# A nanobody against a RalBP1-associated Eps domain-containing protein

Target, the RalBP1-associated Eps domain-containing protein of Cyclophyllidea (possibly one domain of it): MHSQAVEQSDPWAMTPDQRAYYLAQFFRLQPDPSGRLSGQAAKSFFELSKLPVNVLSQIWELSDVDTDGQLNLSEFSVAMHLVVLHRNGVMLPTQLPESLLLVATSSTLSAPPPPPPPPLPLQPSPPTPNASV

Starting nanobody, numbered sequentially along the chain: EVQLVESGGGLVQAGGSLRLSCVASGISLKNSILAWYRQPPGNERDWVATIYLDESRYADSVKGRFTVSRDNAKNTLYLQMNSLEPEDTATYYCWDYNNNIWGQGTLVTVSS

In silico complex, binder last:
Amino acid sequence: MHSQAVEQSDPWAMTPDQRAYYLAQFFRLQPDPSGRLSGQAAKSFFELSKLPVNVLSQIWELSDVDTDGQLNLSEFSVAMHLVVLHRNGVMLPTQLPESLLLVATSSTLSAPPPPPPPPLPLQPSPPTPNASV
Amino acid sequence: EVQLVESGGGLVQAGGSLRLSCVASGISLKNSILAWYRQPPGNERDWVATIYLDESRYADSVKGRFTVSRDNAKNTLYLQMNSLEPEDTATYYCWDYNNNIWGQGTLVTVSS
Repeated sequence: MHSQAVEQSDPWAMTPDQRAYYLAQFFRLQPDPSGRLSGQAAKSFFELSKLPVNVLSQIWELSDVDTDGQLNLSEFSVAMHLVVLHRNGVMLPTQLPESLLLVATSSTLSAPPPPPPPPLPLQPSPPTPNASV
Repeated sequence: EVQLVESGGGLVQAGGSLRLSCVASGISLKNSILAWYRQPPGNERDWVATIYLDESRYADSVKGRFTVSRDNAKNTLYLQMNSLEPEDTATYYCWDYNNNIWGQGTLVTVSS
């Protein structure tokens, strides 16, 4: 008996090539990877897919998981993937499957701006013997 | 150990040039979205430039003066900064978005 690994049998999973493509598209629209894409810019981009407005609205509602009216990189990636799946004949889900929800809420893909600069590691710095202001 | 280490900062006169380096160890920078950010003294971090594969983008404030590039053989990200202005004074950080790894920063001070 042959059975596929759970990862390989997930019809919602992104391949590495798909993920790379989605990242590239976001970068072209929003070159700050920690930034967000406005709802208007995202809508204008997704309308190029030629999907009906009601389908695009459903994709938006599924993808904007933090409901801020903008898409960060991880939310955009999920939106792109839903477009790709729909074009390949996969019906839109009524709610995000767990694997896509994990992508949309991933700290790596959806992370807010990175934390402040890390404190200096413990670097041996001899004291300056003659510090003058 | 996985880290990014920036270097090349220092004091430079307005109009001058510096080249910053960000050397990665423990990870490969190939195929990552890589970015430079800067934090001026007492201010929030600003985005400076991003490179992904062969495509780069710049903040308006640095466009035409700064160039981001990558050397995959040296696993190093670069920022060439020309025509520096006092407003470019900041600590500069590199970021590998895909691995969510930051460097520790390198200080650039541009005197008038």

Every structure and effect described here is a prediction, and none rests on a binding measurement.

## CDR1 and CDR2

The first step combines S28T in the binder's CDR1 with L53D in CDR2. Neither old residue touches the target steadily. Against the starting design, the variant loses on predicted affinity. It has no reliable pose, so contacts cannot explain the loss, and the starting design remains the incumbent.

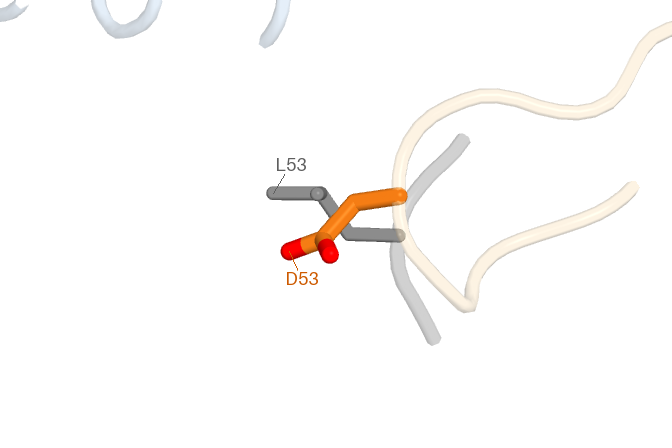
Close-up of L53D, with no target residue near enough to draw; these views show old side chains in gray, new ones in orange and target residues in blue. In every panel, a dashed line is a polar contact in that particular model; only those that persist from model to model count as bonds in the text.

The next step pairs L53D with I33L in CDR1, where the isoleucine rests on target L23 and P33. The pair is predicted to make the binder more potent, and becomes the incumbent. L33 keeps those partners and adds target F27, while D53 only grazes target R28. The pose shifts, and framework Y37 gains a hydrogen bond to the backbone of target S34. Leucine branches farther from the backbone than isoleucine and may fit this hydrophobic patch better, though neither edit is tested alone.

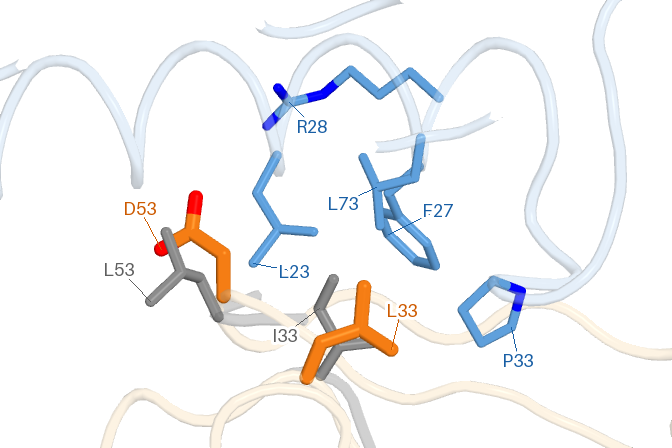
I33L and L53D, with target L23, F27, R28 and P33.

S56P changes a CDR2 serine that has no lasting target contact. Computed binding is essentially unaltered, and the incumbent stays. The proline makes no steady contact either, which suggests the loop tolerates a more rigid residue here.

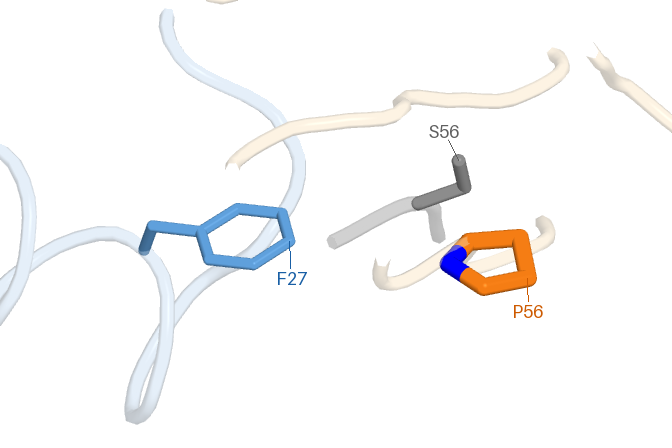
S56P, with target F27.

Y52T replaces a CDR2 tyrosine that lies against target L23, A24 and F27. Against the incumbent, this variant loses heavily on predicted affinity. The model cannot place it with confidence. Threonine is probably too short to cover this nonpolar face of the target helix.

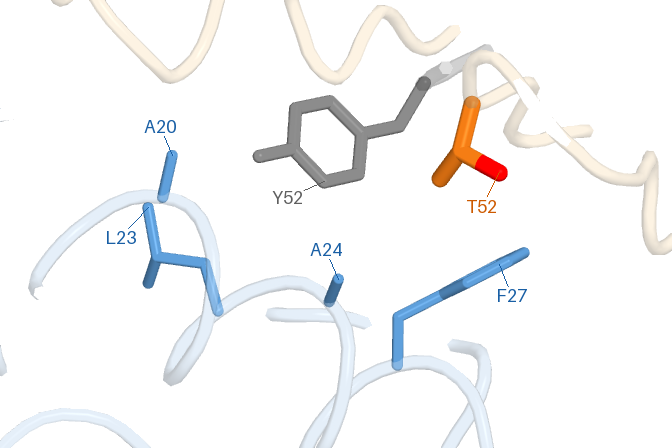
Y52T, with target A20, L23, A24 and F27.

L33I and R57Y come together. Binder L33 touches target L23, F27 and P33, and R57 in CDR2 lies along target F27 and P31. The pair is expected to leave the binder less potent than the incumbent. Both new residues keep the same partners, but binder Y52 loses target A24 and binder E55 loses target F27, while other contacts form around target residues 32 to 34. CDR2 may sit less snugly on the helix, though the cost cannot be assigned to either edit.

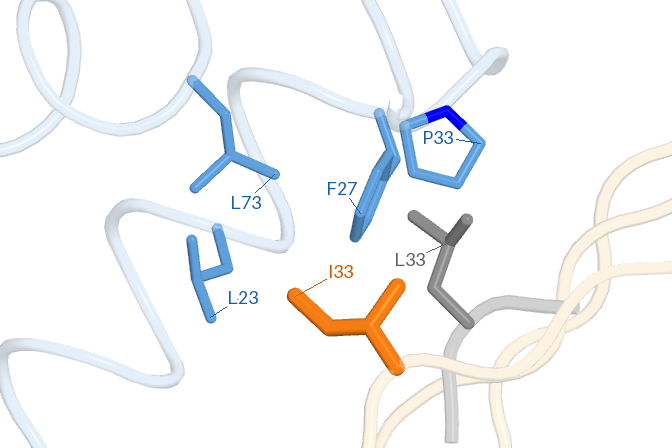
L33I, with target L23, F27, P33 and L73.

## Around target P31 and P33

The next step combines T50F and W95L. T50 in CDR2 touches target F27 and hydrogen-bonds to the backbone of target P31, while W95 in CDR3 rests on target P33. Computed binding is much weaker, and no dependable pose emerges. Phenylalanine adds bulk and has no hydroxyl, and leucine offers the proline less surface than tryptophan does. Either change could be responsible.

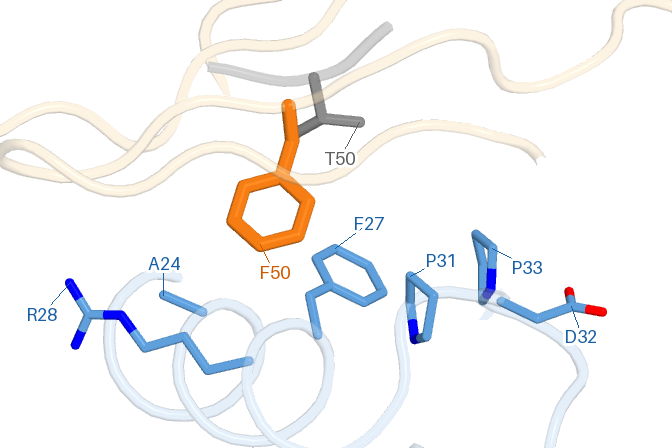
T50F, with target F27, P31, D32 and P33.

Y97L changes a CDR3 tyrosine that contacts target L23 and L73. Against the incumbent, the variant wins on predicted affinity and is carried forward. L97 gives up those partners and settles on target P33. Framework W47 also reaches that proline, while binder L33 lets go of it. A compact aliphatic side chain may let the binder close more comfortably around the proline ring.

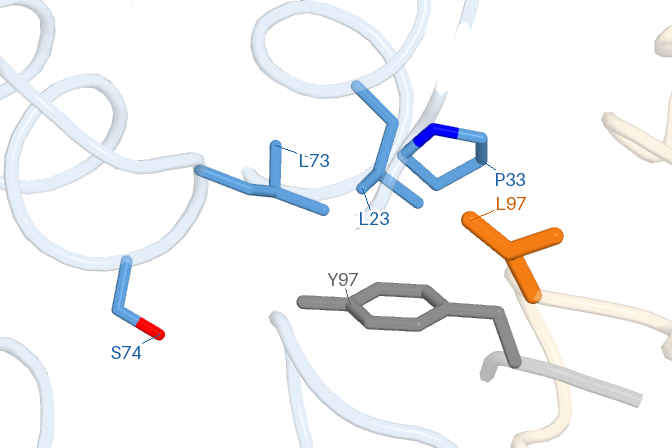
Y97L, with target L23, P33, L73 and S74.

## CDR2 beside target F27 and R28

E55D and R57Y are made together. In the incumbent, E55 lies against target F27 and forms a salt bridge with target R28, and R57 touches target F27 and P31. The pair is predicted to make the binder far less potent, and it yields no trustworthy pose. Aspartate keeps the charge but shortens the reach, and tyrosine puts a rigid ring in place of a flexible chain. Both variants containing R57Y have fared worse, which casts suspicion on it without isolating it.

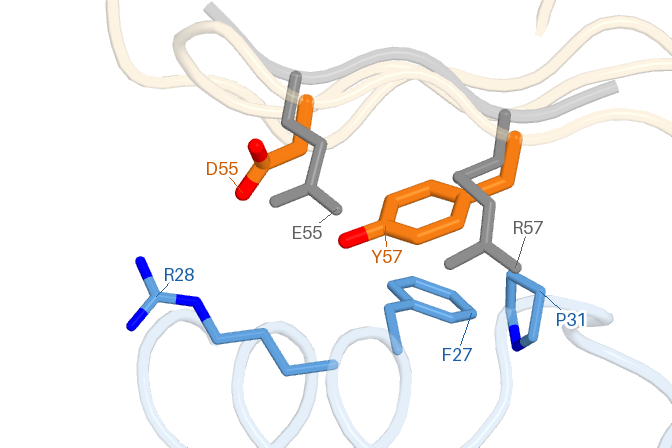
E55D and R57Y, with target F27, R28 and P31.

S56P is tried on the present incumbent, where the serine still has no steady partner. Computed binding is about the same, and the edit is not kept. Proline again makes no lasting contact. The salt bridge from binder E55 to target R28 disappears, so that exposed charge pair probably contributes little.

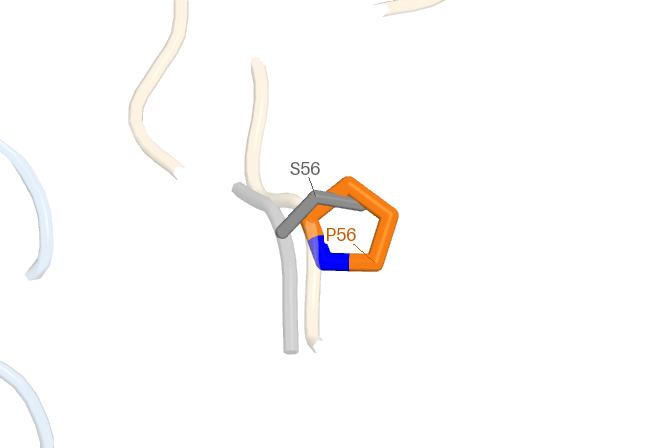
S56P, with no target residue close enough to draw.

Y52W is paired with N98M in CDR3. Binder Y52 now covers target A24 and F27, and N98 touches target L23. Against the incumbent, the variant loses on predicted affinity. W52 keeps the tyrosine's partners, M98 extends to target A20 as well as L23, and the E55 salt bridge is lost. One of the larger side chains may fit awkwardly, but the contacts do not explain the loss.

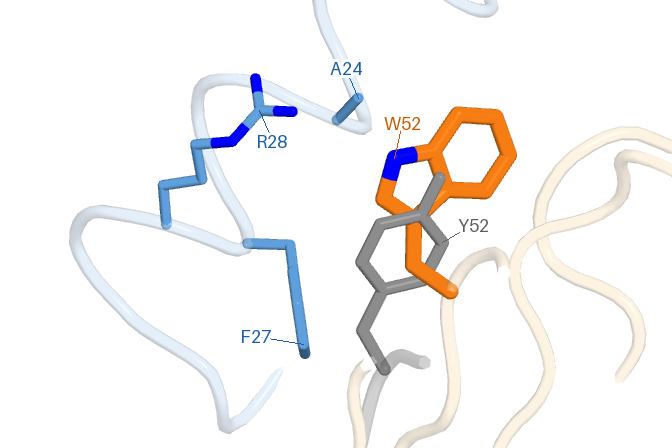
Y52W, with target A24, F27 and R28.

## The patch formed by target L23, F27 and P33

T50I and L97K alter the threonine that bonds to the target P31 backbone and the leucine that sits on target P33. Together they are expected to render the binder much less potent than the incumbent. The pose is too uncertain to read contacts from. Isoleucine has no side-chain hydrogen-bond donor, and lysine brings a charge to a nonpolar spot, so both are plausible causes.

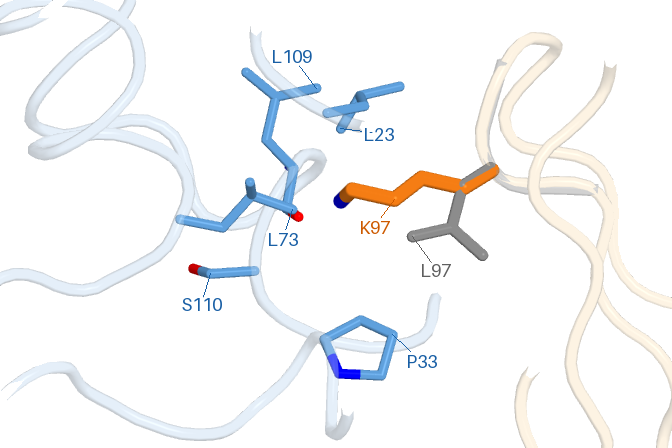
L97K overlaid on the incumbent's pose, with target L23, P33, L73 and L109.

L33S replaces the CDR1 leucine that spans target L23 and F27. Computed binding is far weaker. Serine retains F27 but not L23. Binder E55 and R57 also come off F27, although binder Y52 and L97 make new contacts with it. A small polar residue probably leaves the hydrophobic patch underfilled and lets its neighbors rearrange.

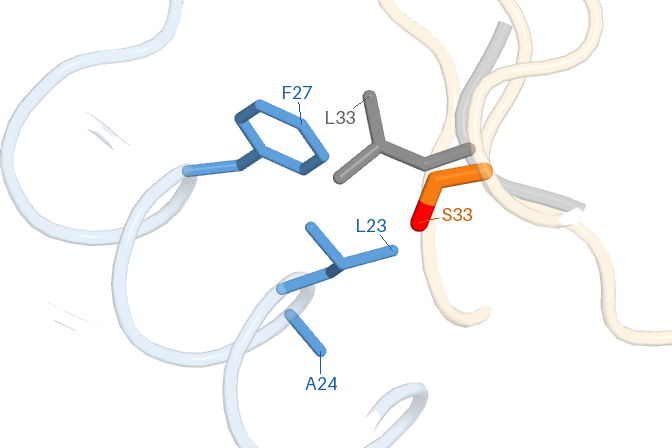
L33S, with target L23, A24 and F27.

Y52M changes the tyrosine over target A24 and F27. The variant roughly ties with the incumbent on predicted affinity and is not adopted. Methionine holds the same partners, and the E55 salt bridge drops out at no evident cost. Given the threonine result, position 52 seems to need reach and nonpolar surface more than an aromatic ring.

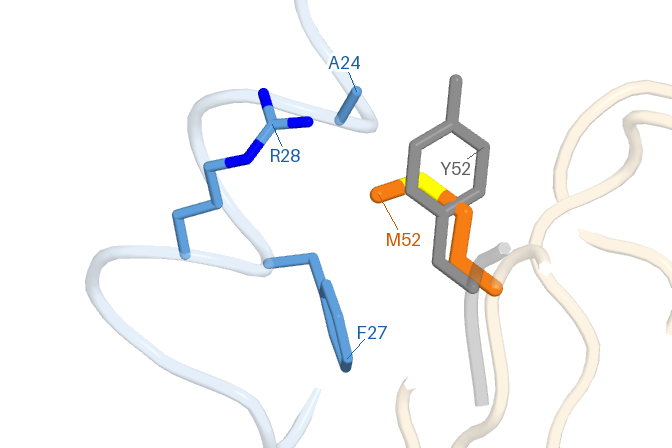
Y52M, with target A24, F27 and R28.

T50L, made alone, replaces the threonine that touches target F27 and bonds to the P31 backbone. It is predicted to leave the binder far less potent, and no reliable pose is found. This step isolates position 50. The likely causes are the missing hydroxyl, extra bulk in a confined space, or both.

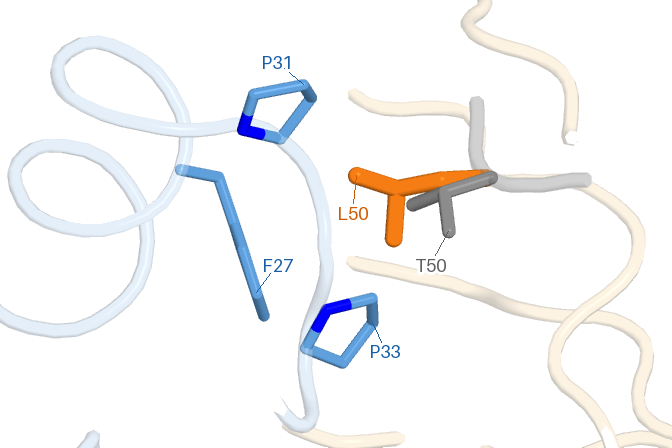
T50L, with target F27, P31 and P33.

T50S changes the same threonine, alongside L97Y, which replaces the leucine on target P33. Computed binding is weaker than the incumbent's. S50 preserves both the F27 contact and the backbone hydrogen bond, consistent with a role for the hydroxyl. Y97 touches target L23, P33 and L73, while binder W47 loses P33. The loss agrees with the earlier preference for leucine at 97, despite tyrosine's wider contacts, but serine may share in it.

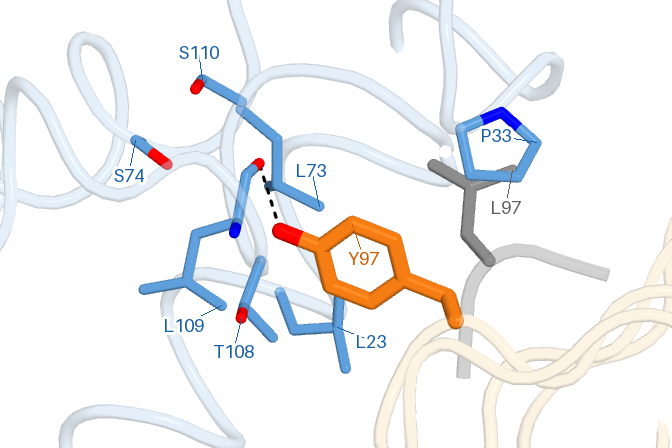
L97Y, with target L23, P33, L73 and L109.

R57K changes the arginine lying along target F27 and P31. Against the incumbent, the variant about ties on predicted affinity and is not kept. Lysine holds both partners, although the E55 salt bridge and the contact of framework W102 with target P113 are lost. A long, flexible, basic side chain appears sufficient, with no special need for the guanidinium group.

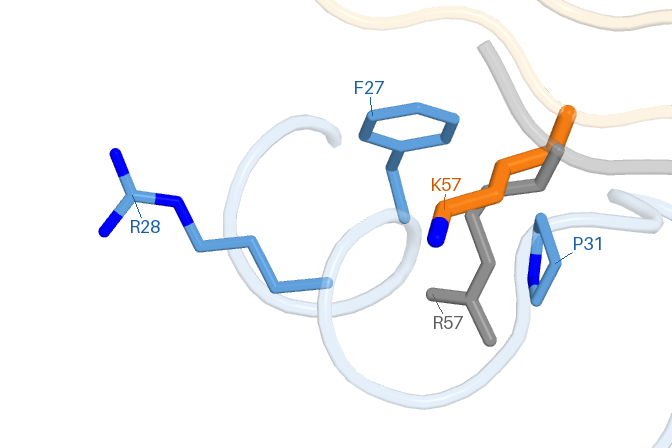
R57K, with target F27, R28 and P31.

L33P replaces the binder leucine on target L23 and F27. The edit is expected to make the binder much less potent, and the complex cannot be modelled with confidence. Proline lacks both leucine's reach and a backbone NH, so it may uncover the patch and distort the strand leading out of CDR1.

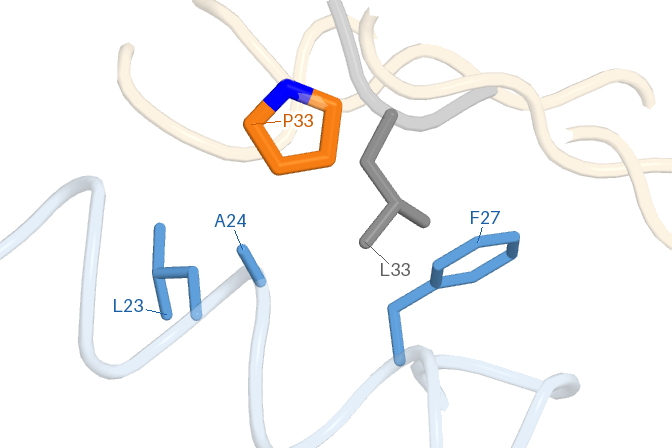
L33P, with target L23, A24 and F27.

T50V comes with E55S. Both old residues touch target F27; T50 also bonds to the target P31 backbone, and E55 pairs with target R28. Computed binding is far weaker, with no dependable pose. Valine has nearly threonine's shape, which points to the missing hydroxyl rather than bulk. However, serine also removes most of the E55 side chain, so the cause remains open.

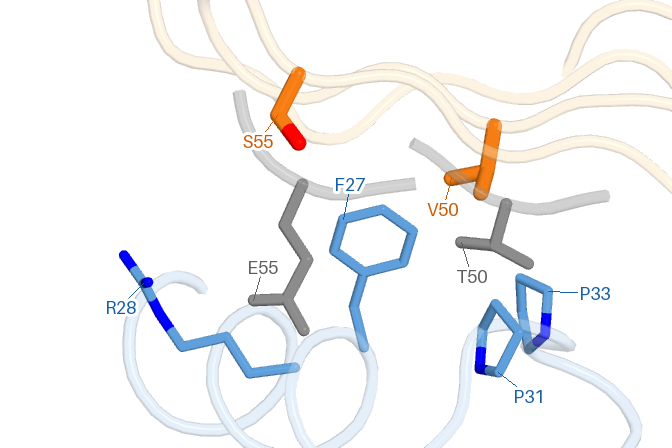
T50V and E55S, with target F27, R28, P31 and P33.

## The whole interface

The best design carries I33L, L53D and Y97L. It is predicted to bind far better than the starting nanobody, with moderate confidence in the modelled interface.

Its sequence: EVQLVESGGGLVQAGGSLRLSCVASGISLKNSLLAWYRQPPGNERDWVATIYDDESRYADSVKGRFTVSRDNAKNTLYLQMNSLEPEDTATYYCWDLNNNIWGQGTLVTVSS

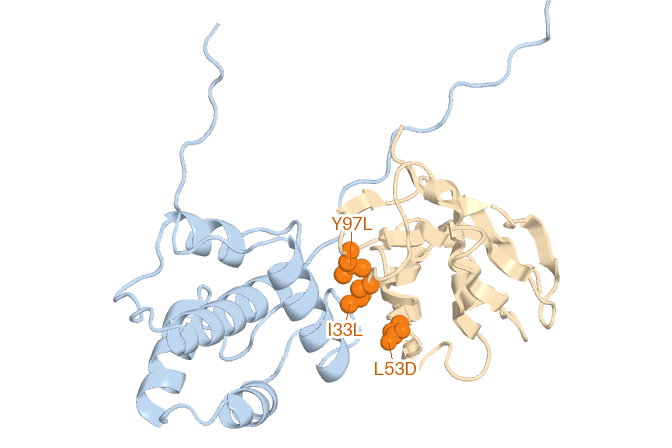
The whole final complex, with the target in pale blue, the binder in pale orange and the side chains that differ from the start as orange spheres.

The predictions favor nonpolar coverage of target L23, A24 and F27 and of the loop around target P33. On the binder, that means leucine at 33, tyrosine or methionine at 52, and leucine rather than tyrosine at 97. Position 50 does best as threonine, whose hydroxyl probably supplies the bond to the target P31 backbone. Position 57 accepts arginine or lysine, and 56 tolerates proline. Binder E55 lies on target F27 and is changed only in pairs, but its salt bridge to target R28 appears dispensable.

Binder Y37 hydrogen-bonds to target D32 and S34, W47 and W95 flank target P33, and R45 and W102 meet target P112 and P113. None of these is edited alone, so their importance is inferred from contacts.

The predictions argue against serine or proline at binder position 33, a short side chain such as threonine at 52, and nonpolar replacements at 50. Tyrosine at 57 and lysine at 97 are also suspect, though each appears only alongside another edit.